# An antibody Fv against PqqD, mutation by mutation

The starting design is an antibody Fv set against the strands and one helical patch of coenzyme PQQ synthesis protein D (PqqD) from Actinokineospora.

Target sequence: MTLRLRPGVTIHESGDQAILLGTGRDAAYWRLNGTAKQMVTLLLDGRDVEAVVTATTALVAADAAVVRRDVENLVTALVDAKLAEDVG

Starting design: VH: QVQLVQSGAEVKKPGASVKVSCKASGYTFTDYWINWVRQATGQGLEWMGGMDPKFGVTGYAQKFQGRVTMTTNTAISTAYMELSSLRSEDTAVYYCVRAPVPTPNSPYDVRLDPWGQGTLVTVSS VL: QSVLTQPPSASGTPGQRVTISCSGSSSDTVIKDVSWYQQLPGTAPKLLIYSNNKRPSGVPDRFSGSKSGTSASLAIGGLQSEDEADYYCAAEDSSSNLVIVFGGGTRLTVL

Computed backbone of the complex, before any changes:
């Protein structure tokens, strides 16, 4: 899968946090804290889910299966909220 | 303890502006939204707008668009709501209230807590 | 902006169970997560229920919430005279999570 922001959606960063901000009729706002910001950044750089899981488990002491579930849930949430799309 | 303390009551004439302050304590001010809600005597709660103090994002109710400005001073953990071109129907108690920021894990988290004590603004000639 | 509709009043006798509804407009078939607030006369509102059915610390378990598709409900069991208050639901607006909508409020009378 290949994830990208939908047209009009922007990401704004401050330190280890960011926000996703949509525009127009579907204006939406989400704060991305710590690990979520890292996951989204890697996905938008073109990394697949397993690459994101590997990078995340290298940075935090967490079970790979838990991290994979979190990444997959994050992708589903972004697509369902119409902030991102899977273009694969 | 998490606490929001608002500025005192105001009496204004039609056409003037009012600026209500809300000082936060007991939590990290920039991790939460600050919202403003008003209530005219004997009436319901009316959401006016909200603001993310870290990123400066605001959302205003359409009814107040163009008349309301919400700002913060993060150095002193204080939020402000300014309402201009006041009319008699703007007479109300104005509350500030904290809300969580929406996240992918909690996308619909409308949890307004705590509330400030309220600020009565009276608009009369 | 969407509308949340509540009955303007409700009543019950001590010990009974009362429910207060909160429903979206017919043009908005999905209600997002709902929170409920109690406002005693002359006071600021207080959070009773968040995320449809969760109670913050200090709220008695006789207060409960539920949500079903297009509507939400607050239930108050074992009704007490101190429960006489105004009750409000709130949710995100259907078009934007930057916008919050309150219901019109329900005045609960304990007879």
């Amino acid at each position: 899968m290949t994830l990208r922001l939908r047209p009009g959606v922007t990401i704004h960063e401050s330190g280890d946090q960011a926000i996703l901000l949509g525009t127009g009729r579907d204006a939406a706002y989400w704060r991305l804290n710590g690990t979520a910001k890292q996951m989204v950044t890697l996905l938008l750089d073109g990394r697949d889910v397993e690459a994101v899981v590997t990078a995340t488990t290298a940075l935090v002491a967490a079970d790979a299966a838990v991290v994979r579930r979190d990444v997959e849930n994050l992708v589903t949430a972004l697509v369902d909220a119409k902030l991102a799309e899977d273009v694969g | 303890q998490v606490q929001l303390v608002q500025s005192g009551a105001e009496v204004k004439k039609p056409g003037a502006s009012v600026k209500v302050s809300c000082k936060a304590s007991g939590y990290t001010f920039t991790d939460y939204w600050i919202n403003w809600v008003r209530q005219a005597t004997g009436q319901g709660l009316e959401w006016m707008g909200g603001m993310d103090p870290k990123f400066g994002v605001t959302g205003y109710a359409q009814k107040f668009q163009g008349r309301v400005t919400m700002t913060t001073n993060t150095a002193i953990s204080t939020a402000y709501m300014e309402l201009s071109s006041l009319r008699s129907e703007d007479t109300a108690v104005y509350y500030c209230v904290r809300a969580p920021v929406p996240t992918p894990n909690s996308p619909y988290d409308v949890r307004l807590d705590p509330w400030g004590q309220g600020t009565l603004v009276t608009v009369s000639s | 902006q969407s509308v949340l509709t509540q009955p303007p009043s409700a009543s019950g006798t001590p010990g009974q169970r009362v429910t207060i509804s909160c429903s979206g407009s017919s043009s908005d078939t999905v209600i997002k997560d709902v929170s409920w607030y109690q406002q005693l006369p002359g006071t600021a509102p207080k959070l009773l229920i968040y995320s449809n059915n969760k109670r913050p610390s200090g709220v008695p378990d006789r207060f409960s919430g539920s949500k079903s598709g297009t509507s939400a409900s607050l239930a108050i069991g074992g009704l007490q005279s101190e429960d006489e208050a105004d009750y409000y639901c709130a949710a995100e607006d259907s078009s934007s999570n930057l916008v919050i909508v309150f219901g019109g409020g329900t005045r609960l009378t304990v007879l």

Numbering runs sequentially along the heavy chain (HC) and light chain (LC). CDR-H2 covers the target strands around S14 and I19, CDR-H3 runs along target Y29, W30 and R31 toward helical L74, and CDR-L3 meets target A27 to Y29. All structures and binding outcomes here come from a model, and none was measured.

Each design mutates the incumbent, the best design so far, and is compared with it.

## Around target Y29 and R31

HC D52 forms a salt bridge with target R31 and hydrogen-bonds to Y29, while HC F55 lies across target E13, S14, Q17 to I19 and R31. What does HC D52->Y/F55->Y do?

Prediction: The design is far less likely to bind, by the model, and has no reliable pose. Losing the charge opposite R31 may be responsible, though both mutations also add bulk.

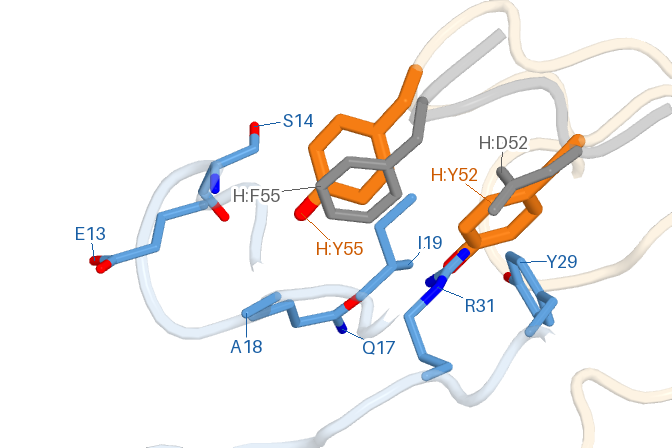
HC D52->Y/F55->Y overlaid on the earlier pose near target I19, Y29 and R31, with old side chains gray, new ones orange and target residues blue. Here and below, any dashes link polar atoms that lie close in one sampled model; a bond that most other predictions lack is treated as absent in the text.

HC P102 pairs its backbone with target R31 and, like HC D52, LC N97 and LC L98, touches target Y29. How does HC D52->G/P102->G with LC N97->Q/L98->Q fare?

Prediction: It comes out far behind, with no dependable placement. The glycines remove a charge and probably loosen the loops, but the mutations cannot be judged separately.

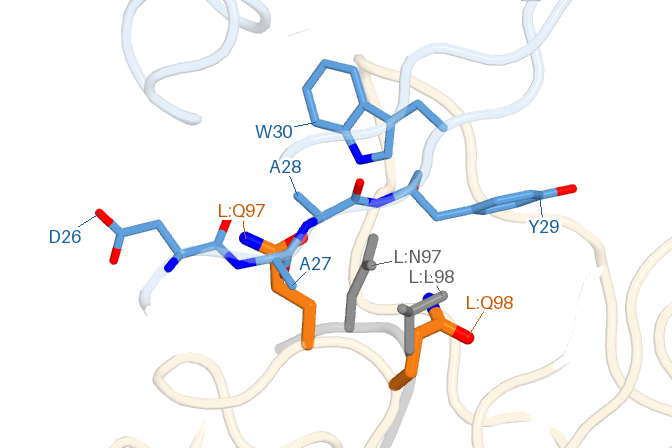
LC N97->Q/L98->Q overlaid on the earlier pose beside target A27 to W30.

HC V57 touches target L21 and Y29, HC V101 touches R31, and HC P104 rests on W30, L32 and L74. LC S96 hydrogen-bonds to the target A27 backbone. What follows from HC V57->F/V101->P/P104->D with LC S96->A?

Prediction: The set is predicted to destabilize the complex severely, leaving the pose uncertain. One plausible cost is putting aspartate against a hydrophobic patch.

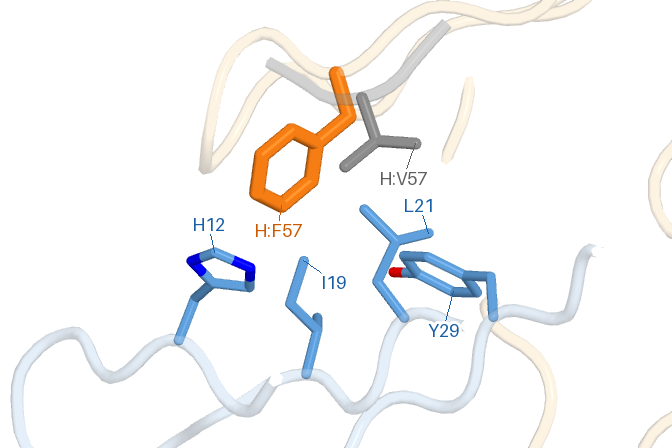
HC V57->F overlaid on the earlier pose near target H12, I19, L21 and Y29.

HC P102->T with LC S96->I changes the residues bonded to the backbones of target R31 and A27. Where does it land?

Prediction: It comes out behind. HC T102 keeps the backbone bond and touches target Y29 and W30, but LC I96 only grazes R25 and A27, and HC F55 loses target E13. Losing serine's hydroxyl or proline's rigidity could explain this.

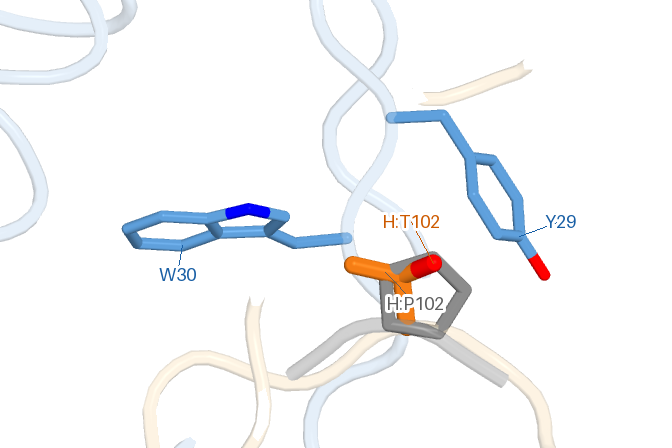
HC P102->T beside target Y29 and W30.

HC W33 and V57 rest against target Y29, and LC N97 hydrogen-bonds to its backbone. What about HC W33->F/V57->I with LC N97->F?

Prediction: Binding is less likely, by the model. HC F33 still touches target Y29, HC I57 trades L21 for I19, and LC F97 gives up the hydrogen bond to lie over L21 and A27 to Y29. These contacts single out no cause.

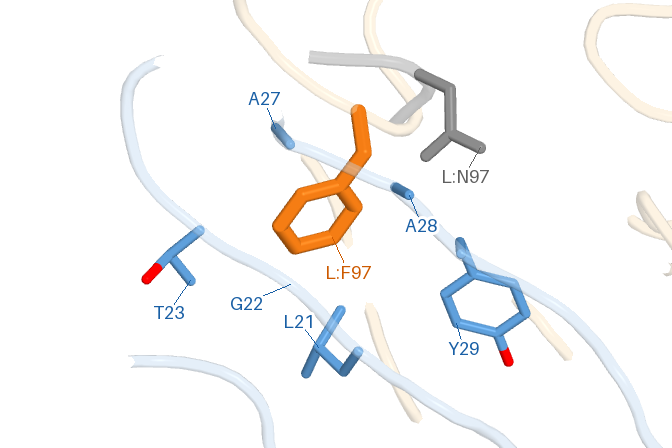
LC N97->F near target L21, A27 and Y29, with the old binder overlaid on the new pose.

HC K54 lies against target S14, Q17 and R31, and HC V101 also touches R31. How does HC W33->F/K54->E/V101->I with LC N97->F compare?

Prediction: It comes out ahead and becomes the incumbent. HC E54 hydrogen-bonds to target S14, HC I101 reaches Y29 as well as R31, and LC F97 covers L21 and A27. HC V57 loses target L21, and HC P102 loses Y29.

Both phenylalanines were in the previous design, so the difference lies in HC E54, HC I101 or keeping HC V57. Removing a positive charge near target R31 plausibly helps.

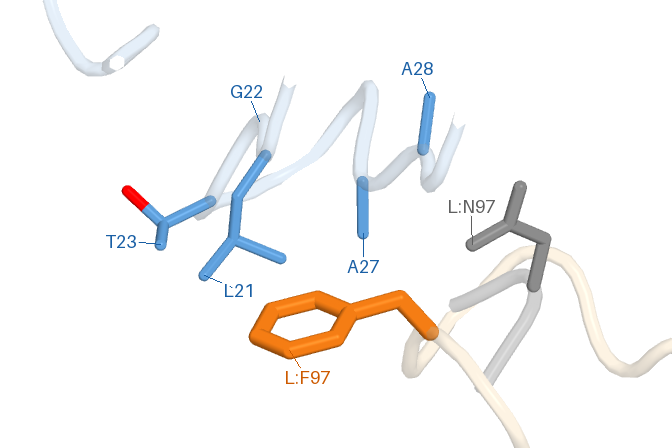
LC N97->F beside target L21 and A27, with the old binder overlaid on the new pose.

HC T30, D52 and P102 all engage target R31, and LC L98 touches Y29. What happens with HC T30->G/D52->N/P102->E and LC L98->Y?

Prediction: Severe destabilization is predicted, and the model cannot settle on a pose. Asparagine keeps aspartate's shape without its charge, suggesting that the salt bridge matters, although the other mutations cloud the comparison.

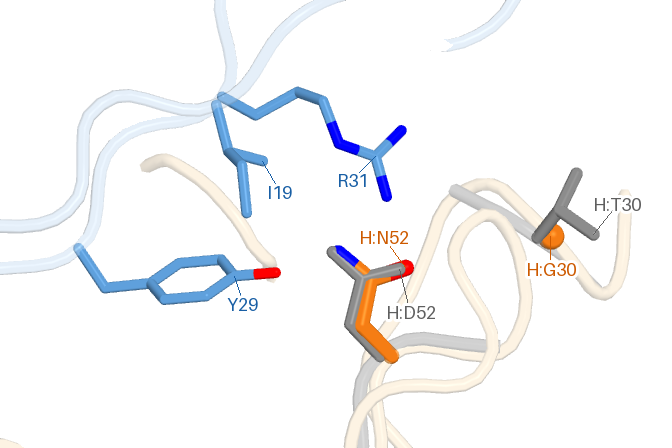
HC T30->G/D52->N overlaid on the earlier pose near target I19, Y29 and R31.

HC D31 only brushes target Q17 and R31, whereas HC D52 holds the salt bridge. What is the effect of HC D31->M/D52->Q?

Prediction: The design is much less likely to bind, by the model, and its placement is unreliable. Both mutations remove negative charge near target R31, with HC D52 the likelier loss given its closer contact.

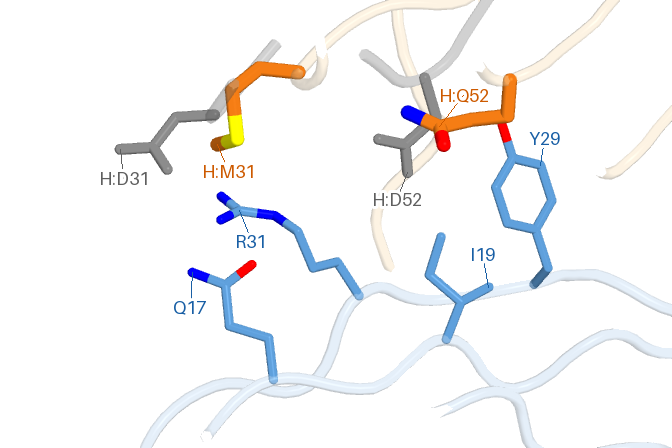
HC D31->M/D52->Q near target Q17, Y29 and R31.

## The strand face and the helical patch

HC E54 hydrogen-bonds to target S14, and HC P104 sits on W30, L32 and L74. What does HC E54->Y/P104->W bring?

Prediction: The pair is predicted to stabilize the complex, and both are carried forward. HC Y54 bonds to the target S14 backbone and lies against S14 and Q17. HC W104 contacts target W30, N73 and L74. The large rings probably bury more surface, though their separate contributions are unknown.

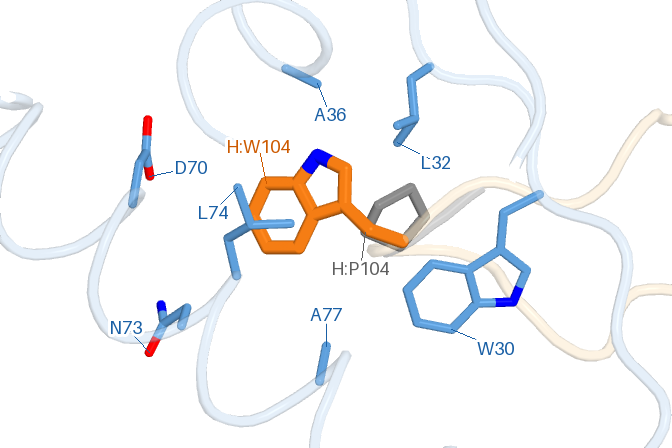
HC P104->W among target W30, L32, N73 and L74.

HC D52 still bridges to target R31, while LC S94 skims R25 and A27. How does HC D52->Y with LC S94->K do?

Prediction: It falls far behind, without a trustworthy pose. Tyrosine cannot replace the salt bridge, and lysine near target R25 may add repulsion.

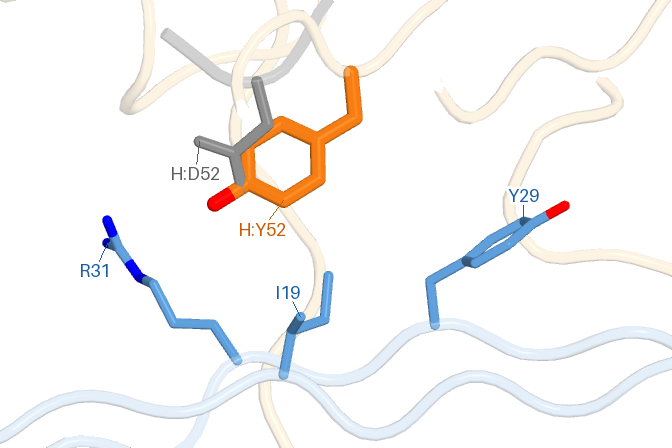
HC D52->Y near target I19, Y29 and R31.

HC T30 makes a backbone hydrogen bond to target R31, and HC Y54 bonds to S14. LC S96 grazes target A27, and LC F97 now covers L21 and A27 to Y29. What comes of HC T30->I/Y54->R with LC S96->D/F97->Y?

Prediction: The model makes it less likely to bind. Both HC hydrogen bonds disappear, LC D96 has no lasting contact, and LC Y97 loses target A28. HC R54 puts a positive charge close to target R31. These costs apparently outweigh a new salt bridge from HC D31 to target R31 and a contact from HC F55 to H12.

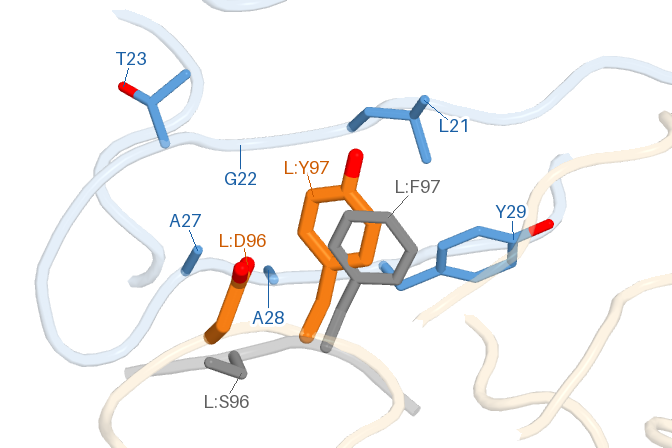
LC S96->D/F97->Y near target L21, A27 and Y29.

HC D52 pairs with target R31, HC F55 covers the strands around I19, and LC S94 and S96 lightly touch A27. What results from HC D52->E/F55->Y with LC S94->D/S96->D?

Prediction: Strong destabilization is predicted, with no credible pose. Glutamate keeps the charge but is longer, so exact reach may matter at HC position 52. The other mutations could also be responsible.

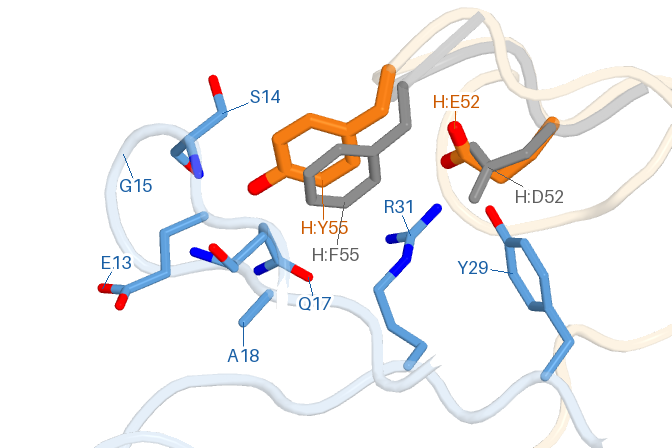
HC D52->E/F55->Y overlaid on the earlier pose near target S14, Y29 and R31.

## The light chain and the interface rim

LC D33, E92 and L98 have no steady hold on the target in the incumbent. What does LC D33->E/E92->Y/L98->M change?

Prediction: It comes out ahead, and all three mutations join the incumbent. LC M98 reaches target Y29, and LC F97 gains T23. Flexible methionine may fit well against the tyrosine ring. LC E33 and Y92 make no lasting target contact, so any contribution is probably indirect.

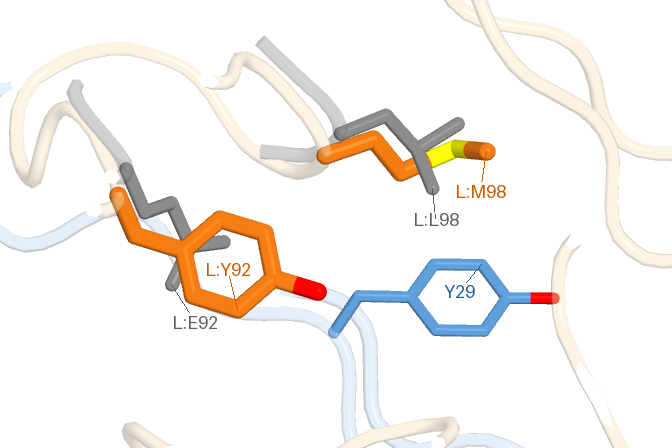
LC E92->Y/L98->M with target Y29.

Neither HC N105 nor LC I100 consistently touches the target. What about HC N105->D with LC I100->L?

Prediction: The design is about as likely to bind, by the model, so the incumbent stays. Neither new residue engages the target, which fits the outcome, although LC F97 loses target T23.

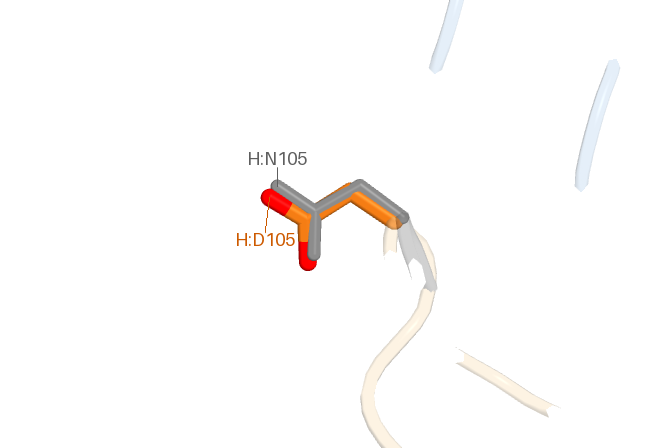
HC N105->D, with no target residue close enough to draw.

## CDR-H2 and CDR-H3 along the strands

HC D52, F55 and P102 meet target R31 through charge, packing and backbone pairing, respectively. How does HC D52->I/F55->E/P102->M fare?

Prediction: It finishes far behind, and no convincing pose emerges. Removing the salt bridge while placing a charge near hydrophobic target I19 probably mismatches both sites.

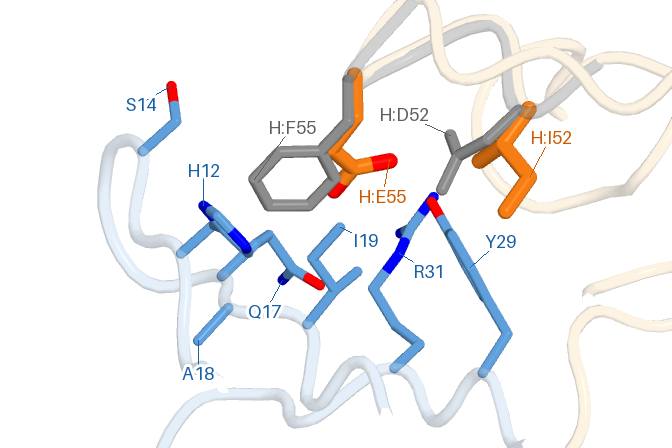
HC D52->I/F55->E overlaid on the earlier pose near target I19, Y29 and R31.

HC V57 touches target Y29, HC P102 pairs with the R31 backbone, and LC S94 now pairs with the A27 backbone. What follows from HC V57->I/P102->I with LC S94->G?

Prediction: The mutations are predicted to destabilize the complex greatly. HC I57 adds target I19, HC I102 adds Y29 while keeping its backbone bond, and HC Y54 gains R31. However, LC G94 loses its bond, and contacts vanish from HC I101 to target Y29, HC P107 to W30 and LC F97 to T23. These scattered losses suggest that the loops have shifted.

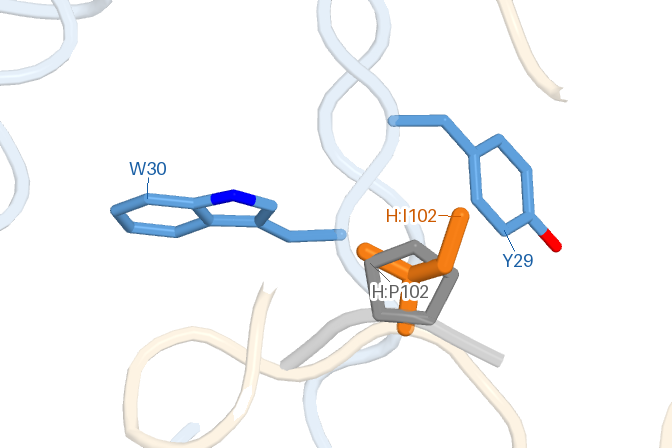
HC P102->I beside target Y29 and W30.

HC Y54 and F55 cover target S14 and Q17, and HC P102 bonds to R31. Where does HC Y54->Q/F55->Y/P102->D land?

Prediction: Binding is far less likely, by the model. HC Q54 merely brushes target R31, HC Y55 keeps only S14 and I19, and LC F97 loses T23. HC D102 retains the backbone bond, so reduced cover of the strands is a plausible cause.

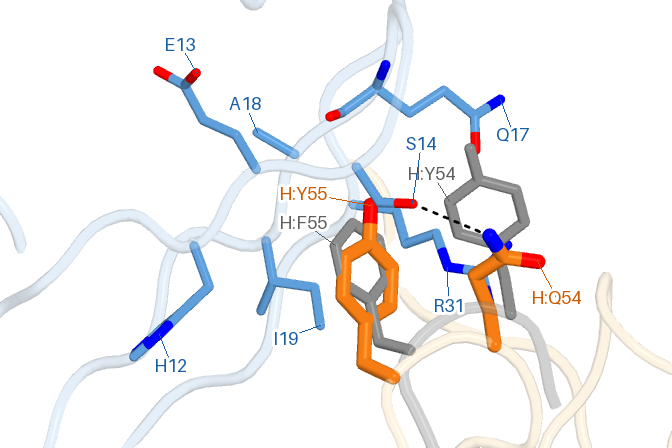
HC Y54->Q/F55->Y near target S14, Q17, I19 and R31.

HC Y54 bonds to the target S14 backbone, and HC F55 spreads from E13 to R31. What does HC Y54->F/F55->L do?

Prediction: It comes out far behind. HC F54 still touches target S14 and Q17 but loses the hydrogen bond, and HC L55 keeps only I19. LC F97 loses target T23, and a new salt bridge from HC D31 to target R31 does not compensate. Hydrophobicity alone seems insufficient here.

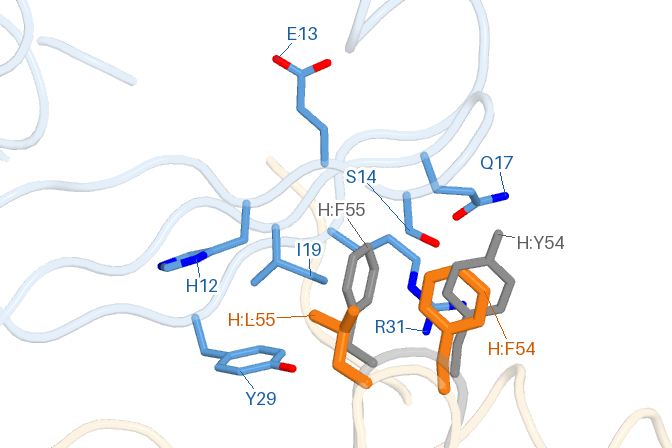
HC Y54->F/F55->L near target S14, Q17 and I19.

## What PqqD asks of a binder

The best design carries HC W33->F/K54->Y/V101->I/P104->W and LC D33->E/E92->Y/N97->F/L98->M. It is far more likely to bind than the start, by the model, and its interface is predicted with confidence.

Best design: VH: QVQLVQSGAEVKKPGASVKVSCKASGYTFTDYFINWVRQATGQGLEWMGGMDPYFGVTGYAQKFQGRVTMTTNTAISTAYMELSSLRSEDTAVYYCVRAPIPTWNSPYDVRLDPWGQGTLVTVSS VL: QSVLTQPPSASGTPGQRVTISCSGSSSDTVIKEVSWYQQLPGTAPKLLIYSNNKRPSGVPDRFSGSKSGTSASLAIGGLQSEDEADYYCAAYDSSSFMVIVFGGGTRLTVL

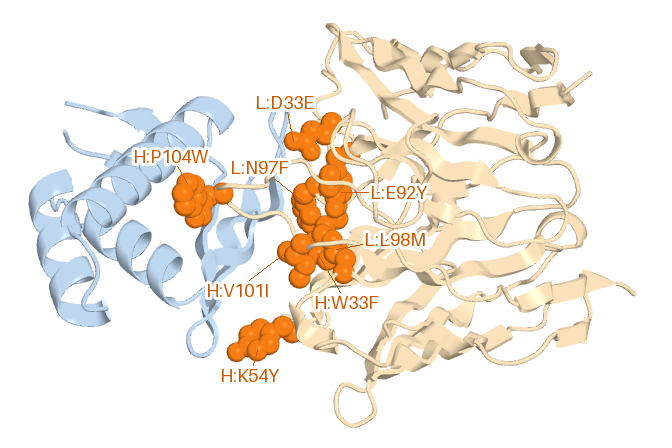
The whole final complex, with the target pale blue, the binder pale orange and side chains that differ from the start as orange spheres.

The predictions favor a short acidic side chain at HC D52, bridging to target R31 and hydrogen-bonding to Y29. Every design replacing it lost a reliable pose, although each carried other mutations too.

They also favor aromatic cover: HC Y54 with its hydrogen bond to target S14, HC F55 across the strands around I19, and HC W104 against W30 and L74. Target Y29 suits nonpolar neighbors, here HC F33, V57 and I101 and LC F97 and M98. Backbone hydrogen bonds from HC T30 and P102 to target R31, and from LC S94 to A27, complete the interface.

The predictions argue against positive charge at HC position 54 and against replacing HC F55, V57 or P102. Since mutations always came in groups, these preferences are inferences, and the best supported is to keep HC D52 opposite target R31.